The binder covered a patch of the target where the edge of a β-sheet lies between helices, offering exposed backbone and hydrophobic side chains with charged residues on either flank. The target was D,D-heptose 1,7-bisphosphate phosphatase from an Armatimonadota bacterium, possibly a single domain of it, and the binder was a nanobody. All structures and outcomes were computed, not measured.

Target sequence: MKAAFLDRDGVINEDRDDYVKNIRELKIYPHAPEAIKCLNEAGYVVVVVSNQQGVAKGVLSEDDLRMIEKEITRRVEAAGGCIAAFYYCKHLASENCACRKPKPGMLFQAADDLGIDLTQSVMIGDTERDVQAGKSAGCRTVLLLTGKLTKEDVKTFACKPDDVASDLREATERLCAPDPAR

Starting nanobody: QVQLQESGGGLVQPGGSLRLSCAASGFPLRFAIMGWVRQAPGEGREWVSAISLSGSKTYYADSVKGRFTIARDNVKNTLYLLMDSLKSDDTAVYYCARTLHMEVRDVEYYDYWGQGTQVTVSS

Here is the predicted structure of the unmutated complex.
Amino acid sequence: MKAAFLDRDGVINEDRDDYVKNIRELKIYPHAPEAIKCLNEAGYVVVVVSNQQGVAKGVLSEDDLRMIEKEITRRVEAAGGCIAAFYYCKHLASENCACRKPKPGMLFQAADDLGIDLTQSVMIGDTERDVQAGKSAGCRTVLLLTGKLTKEDVKTFACKPDDVASDLREATERLCAPDPAR
Amino acid sequence: QVQLQESGGGLVQPGGSLRLSCAASGFPLRFAIMGWVRQAPGEGREWVSAISLSGSKTYYADSVKGRFTIARDNVKNTLYLLMDSLKSDDTAVYYCARTLHMEVRDVEYYDYWGQGTQVTVSS
Repeated sequence: MKAAFLDRDGVINEDRDDYVKNIRELKIYPHAPEAIKCLNEAGYVVVVVSNQQGVAKGVLSEDDLRMIEKEITRRVEAAGGCIAAFYYCKHLASENCACRKPKPGMLFQAADDLGIDLTQSVMIGDTERDVQAGKSAGCRTVLLLTGKLTKEDVKTFACKPDDVASDLREATERLCAPDPAR
Repeated sequence: QVQLQESGGGLVQPGGSLRLSCAASGFPLRFAIMGWVRQAPGEGREWVSAISLSGSKTYYADSVKGRFTIARDNVKNTLYLLMDSLKSDDTAVYYCARTLHMEVRDVEYYDYWGQGTQVTVSS
């Protein structure tokens, strides 16, 4: 079974420096639900993996996180897509846990829980931490330039992505393209 | 539209067996973490069992472990609960449900529910 691991903020919805705390602050990219549908049609199980230390900082509750998740799921399903699971790391960065990206713990946990072959899977994110988590897990990696990063910034990464795309729609178009070797 | 429809309930004597089915439509079952939850008269909902996407991981409440088996058929898009050695305490409405979280024992994480099927043990 192959998976597409998606970061949430900067991939499915717009990132915020002060955390997305409720549905009023949640801005889902218009293309994201259809892109997730396309990943499903290409045979990917879609799994969300997100650092959410705002929960430990007390700026949002677990109920707030569930409400945001429900709205994302609703929009994806309305487009005909399916998210199989959400994995969050709710620890502070200072807690040195195993799950917070750039560590691959959430990817390993999802693979164990869901029976995912990481070598056939992809990690899609908008930061170098996402690329590092994906490579550490043995996934193909795609970096999105949806935030403040430019192509020039990517050249300075210690951990380089396998591909770069402007957004999730472009990334999925490449991942869903027919294999010419067939 | 997502729908879950349970069947296979009924009246059975103590020590008997039943097989519950849950037909899923509107989504492929192979992309879902599925569970069974039951509710006895006048009681809250009690988590019973869950199964991962691949079926490689199965989970059971202590009260049913060794007696119940959860299974899935992704071709038929159907979830099953095979219940053996039934007891009067197993009498309940049984719900098929979906979760998006591996906290599978927490009933609050289940976001879609079937209509339920009645299982009555004895009398």

Numbering runs sequentially along each chain and follows no antibody scheme. In the starting model, CDR3 lay against the target's strand around F86 and its helix bearing R66 to E77. CDR1 and CDR2 covered the region of target residues M1, V45 and L114.

## Variant 1: T99L+L100N+M102K

In CDR3, T99 grazed the target's A84, L100 rested on T73 and F86 while hydrogen bonding backbone to backbone with F86, and M102 lay against Y87 and D113. Should T99L+L100N+M102K be adopted, the prediction ran, the target would be held far more weakly.

No reliable pose emerged, and the starting design was kept. Putting polar side chains into largely hydrophobic contacts was a plausible cause, though no single mutation could be blamed.

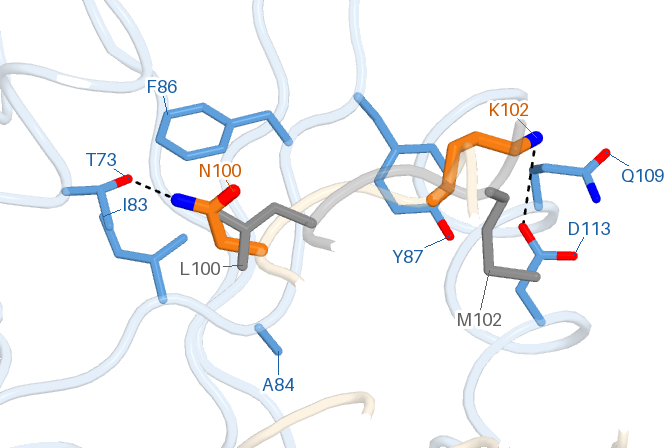
L100N and M102K, with old side chains gray and new ones orange, near target residues T73, F86, Y87 and D113 in blue. In every panel, a dashed line is a polar contact in that particular model; only those that persist from model to model count as bonds in the text.

## Variant 2: I33A+L100I+M102Y

I33 in CDR1 touched the target's L114, while L100 and M102 in CDR3 met its strand at F86 and Y87. Once I33A+L100I+M102Y was introduced, the nanobody became a far weaker binder in the calculations.

It could not be placed with any certainty. All three positions stayed broadly hydrophobic, so I suspect shape: alanine is shorter, isoleucine branches nearer the backbone, and tyrosine is bulkier than the residue each replaced.

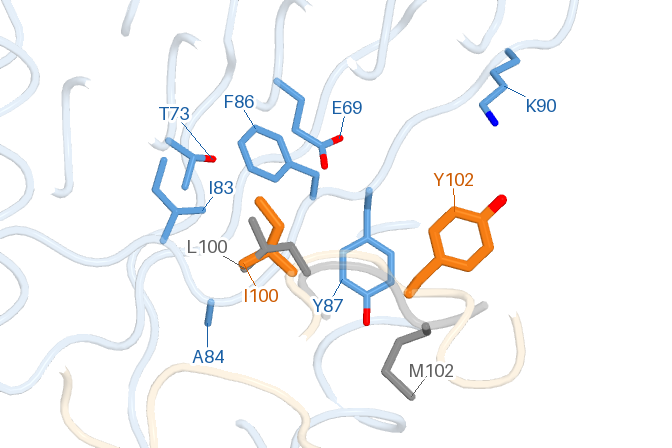
L100I and M102Y, laid onto the earlier design's pose, near target residues T73, F86 and Y87.

## Variant 3: M102L

This mutation changed only the CDR3 methionine that lay against the target's Y87 and D113. Here M102L lowered predicted binding sharply.

The model gave no trustworthy complex to inspect. Leucine is similar in size and also hydrophobic, so the site probably depended on methionine's slender, flexible chain, which would also fit the variants carrying lysine and tyrosine.

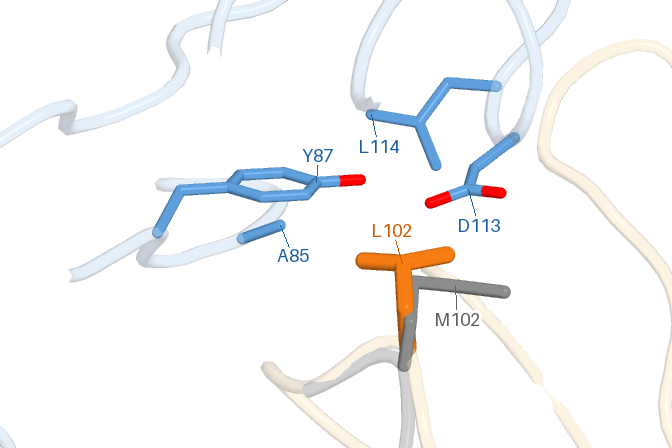
M102L beside target residues A85, Y87, D113 and L114.

## Variant 4: Y109F

Y109 in CDR3 leaned on R66 of the target's helix, and phenylalanine removed just its hydroxyl. Our calculations indicated that Y109F was roughly neutral toward complex formation.

The ring still met R66, suggesting that the hydroxyl contributed little. The starting sequence remained the best design so far.

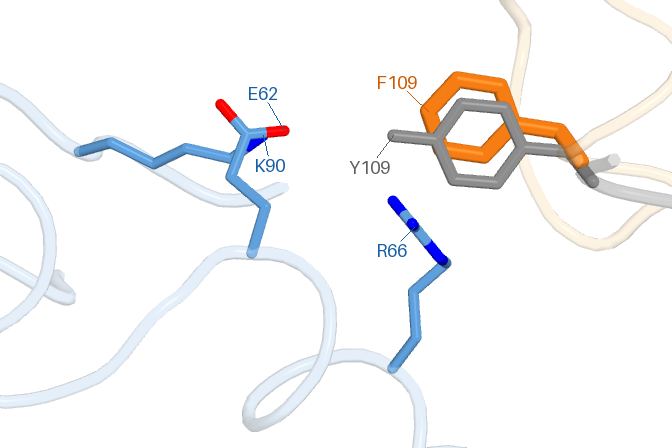
Y109F beside target residues E62, R66 and K90.

## Variant 5: I33M

The branched isoleucine in CDR1, which contacted the target's L114, gave way to a longer, unbranched chain. Were I33M adopted, the target would be expected to be held much more weakly.

There was no dependable pose, and the mutation was dropped. A compact, rigid side chain may fit best against L114, a reading consistent with the earlier variant containing alanine.

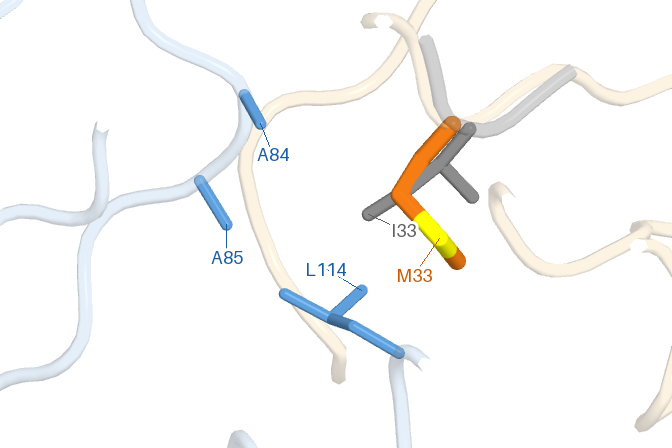
I33M beside target residues A84, A85 and L114.

## Variant 6: Y109L

This mutation replaced the CDR3 ring resting on the target's R66 with a smaller aliphatic group. With Y109L introduced, the nanobody was predicted to become a far tighter binder, and this became the best design so far.

Leucine kept the R66 contact. Elsewhere, the binder's S52 gained a hydrogen bond to the backbone of target D113, and its Y112 gained one to target E77. Since tyrosine and phenylalanine had behaved alike, losing the ring's bulk may have let the whole nanobody settle better.

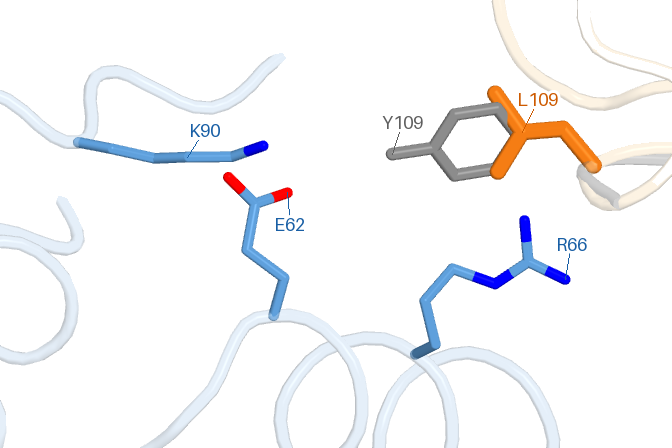
Y109L beside target residues E62, R66 and K90.

## Variant 7: S54E+K57N+R98L

In CDR2, S54 brushed the target's M1, L114 and G115, while K57 lay against D112, forming a salt bridge with it and a hydrogen bond to its backbone. R98 in CDR3 made a salt bridge with the target's E77. Here S54E+K57N+R98L greatly lowered computed binding.

No convincing complex formed in the model, and the Y109L design stood. The mutations removed the positive partners of D112 and E77 and added a negative charge, probably a poor match for this acidic surface, although their separate effects were unresolved.

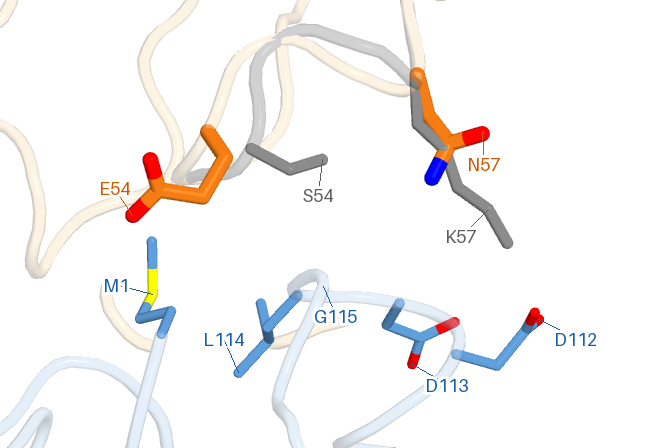
K57N and S54E, laid onto the earlier design's pose, near target residues M1, D112, D113 and L114.

## Variant 8: P28I

P28 in CDR1 had no persistent contact with the target. Our calculations indicated that P28I strongly disfavored complex formation, so proline stayed.

Isoleucine made no lasting contact either. The binder's F31 picked up target C82, but its S52 lost the hydrogen bond to D113 and its L53 lost contact with L114. Proline restricts the backbone, so it may have held CDR1 in a shape that helped seat the neighboring CDR2.

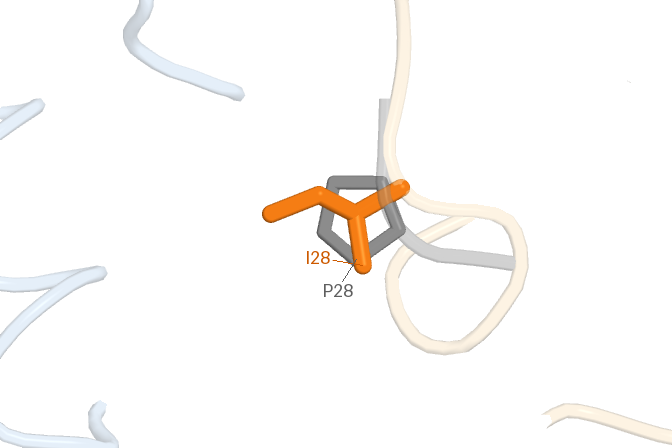
P28I, with no target residue near enough to be drawn.

## Variant 9: S54R+T58I+E108D

In CDR2, S54 only skimmed the target's M1, L114 and G115, and T58 had no regular partner. In CDR3, the backbone of E108 hydrogen bonded to target R66. Should S54R+T58I+E108D be adopted, the model predicted, the target would be held more tightly. All three were carried forward with Y109L.

R54 now lay against the target's M1, while I58 and D108 made no consistent contact. Arginine's longer reach was a tempting explanation, but it was never tested alone.

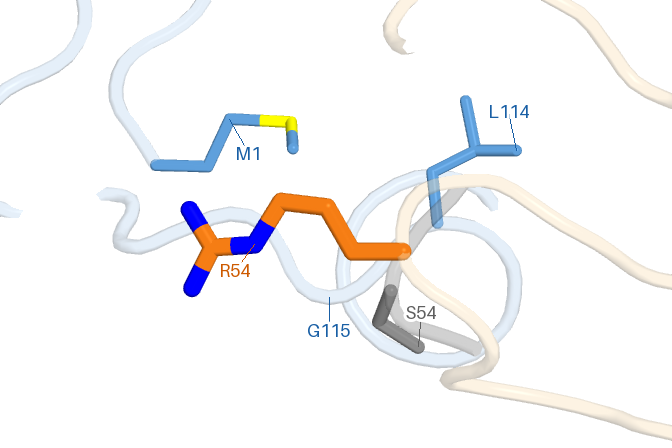
S54R beside target residues M1, L114 and G115.

## Variant 10: L100F

L100 in CDR3 sat between T73 of the target's helix and F86 of its strand, pairing with the F86 backbone. Once L100F was introduced, the nanobody became a tighter binder by prediction, and the new best design so far.

Phenylalanine preserved those contacts and also reached target I83. The binder's R98 gained a hydrogen bond to the I83 backbone, and target R66 gained a hydrogen bond with the binder's D108 backbone and a salt bridge with its D111. The larger ring probably filled the space between helix and strand more fully, steadying the rest of CDR3.

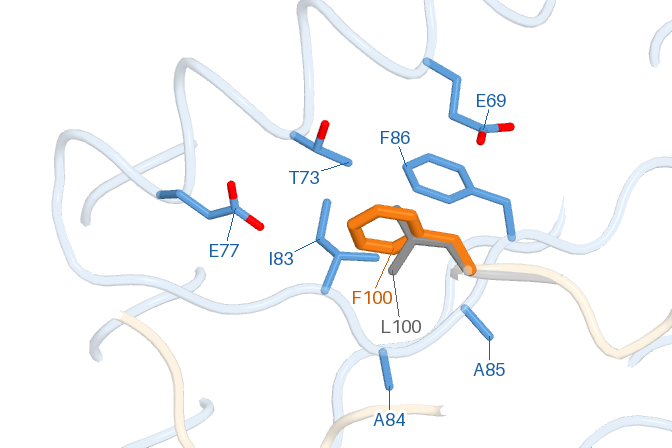
L100F among target residues T73, E77, I83 and F86.

## Variant 11: L53I

L53 in CDR2 nestled among the target's M1, V45 and L114, and isoleucine merely moved its branch point. Here L53I lowered modelled binding by a wide margin and was not kept.

Isoleucine touched the same residues, but the binder's I33 lost its contact with target L114. Branching near the backbone may have disturbed this shared hydrophobic cluster, though the contacts only partly explained so large an effect.

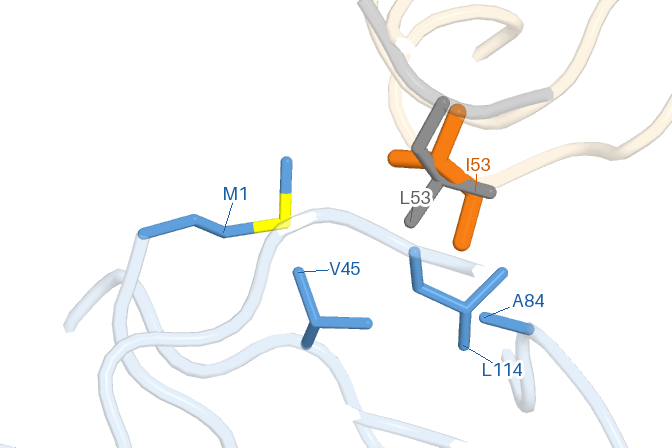
L53I among target residues M1, V45, A84 and L114.

## Variant 12: D111N

D111 in CDR3 formed salt bridges with the target's R66 and K70, but also sat near the like charge of E69. Our calculations indicated that D111N was about neutral toward complex formation, and aspartate was retained.

Asparagine only grazed K70, and the binder's D108 lost its backbone hydrogen bond to R66. Relief from repulsion by E69 may have offset the lost attractions.

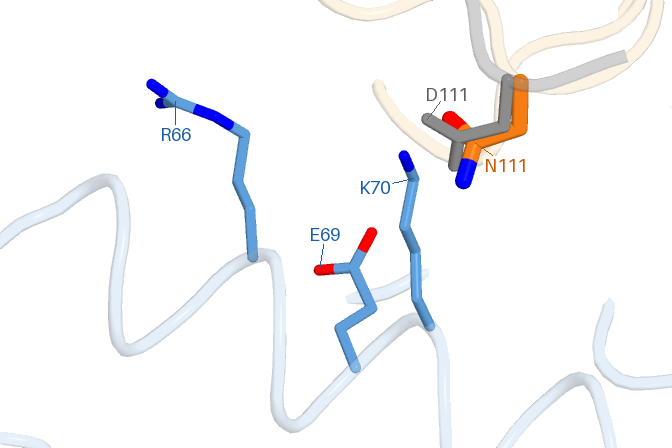
D111N beside target residues R66, E69 and K70.

## Variant 13: D108E

This mutation restored the original glutamate at a CDR3 position whose backbone hydrogen bonded to target R66. Were D108E adopted, the target would be held about equally tightly, according to the model, so D108 stayed.

The hydrogen bond persisted, as one might expect of a backbone contact. This hinted that E108D had contributed little to variant 9, although F100 had arrived since.

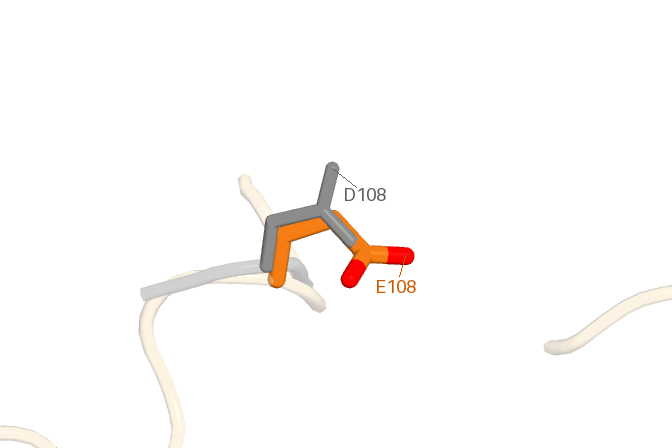
D108E, with no target residue close enough to be drawn.

## Variant 14: S56N

S56 in CDR2 hydrogen bonded to the backbone of the target's D113. With S56N in place, the nanobody was predicted to be neither appreciably tighter nor weaker as a binder, and serine was kept.

Asparagine maintained the bond and added contact with target L114, which apparently brought little net benefit.

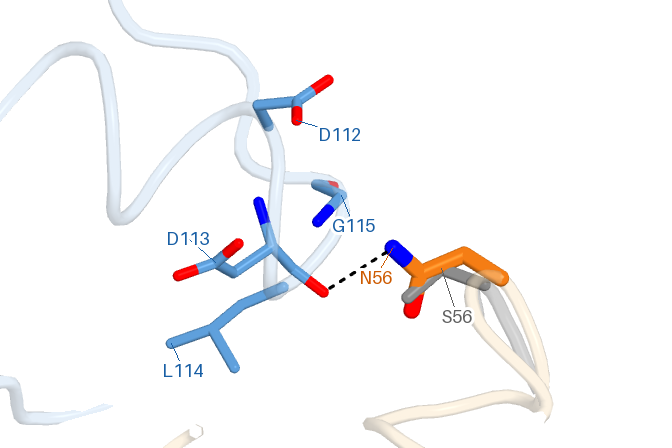
S56N beside target residues D112, D113, L114 and G115.

## Variant 15: S56T

Threonine added a methyl group to the same serine, the partner of the target's D113 backbone. Here S56T kept predicted binding roughly steady and was not carried forward.

The hydrogen bond disappeared, and threonine instead rested on target L114 and G115. The new packing may have compensated, or this position may simply have mattered little.

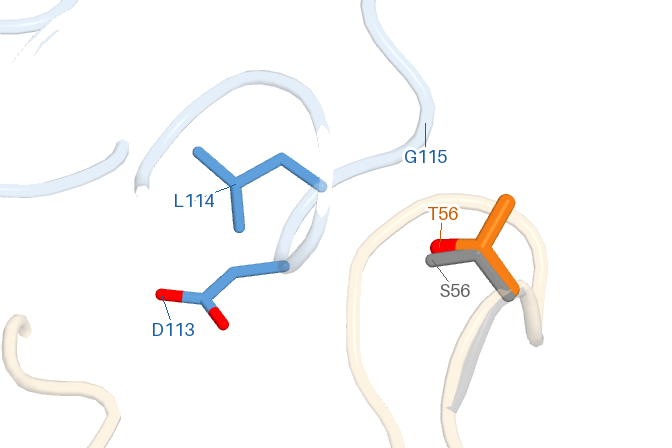
S56T beside target residues D113, L114 and G115.

## The resulting design and the target's preferences

The best design overall was variant 10, carrying S54R+T58I+L100F+E108D+Y109L. It was predicted to bind far better than the start, and its interface was modelled with confidence.

Final nanobody: QVQLQESGGGLVQPGGSLRLSCAASGFPLRFAIMGWVRQAPGEGREWVSAISLRGSKIYYADSVKGRFTIARDNVKNTLYLLMDSLKSDDTAVYYCARTFHMEVRDVDLYDYWGQGTQVTVSS

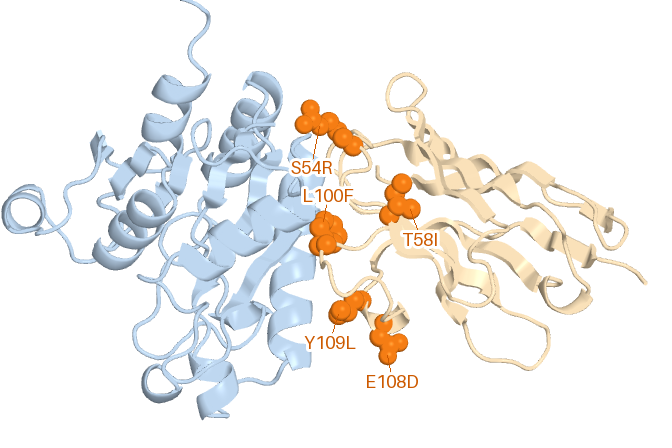
The whole final complex, with the target pale blue, the binder pale orange and side chains that differ from the start as orange spheres.

The predictions favored a CDR3 that paired with the target's backbone at F86 and set a large aromatic residue, F100, against T73, I83 and F86. They preferred flexible methionine at binder position 102, and leucine over an aromatic ring at 109, against target R66. Around target L114 they favored the particular shapes of the binder's I33 and L53, with proline retained at 28.

The favored designs also kept the binder's positive K57 and R98 opposite target D112 and E77, and gained R54 against M1, though these positions were only tested in combinations. Binder positions 56, 108 and 111 tolerated conservative changes without gain. What the predictions argued against was stripping positive charge from the acidic contacts, replacing the CDR1 proline, and treating hydrophobic residues as interchangeable at 33, 53 and 102.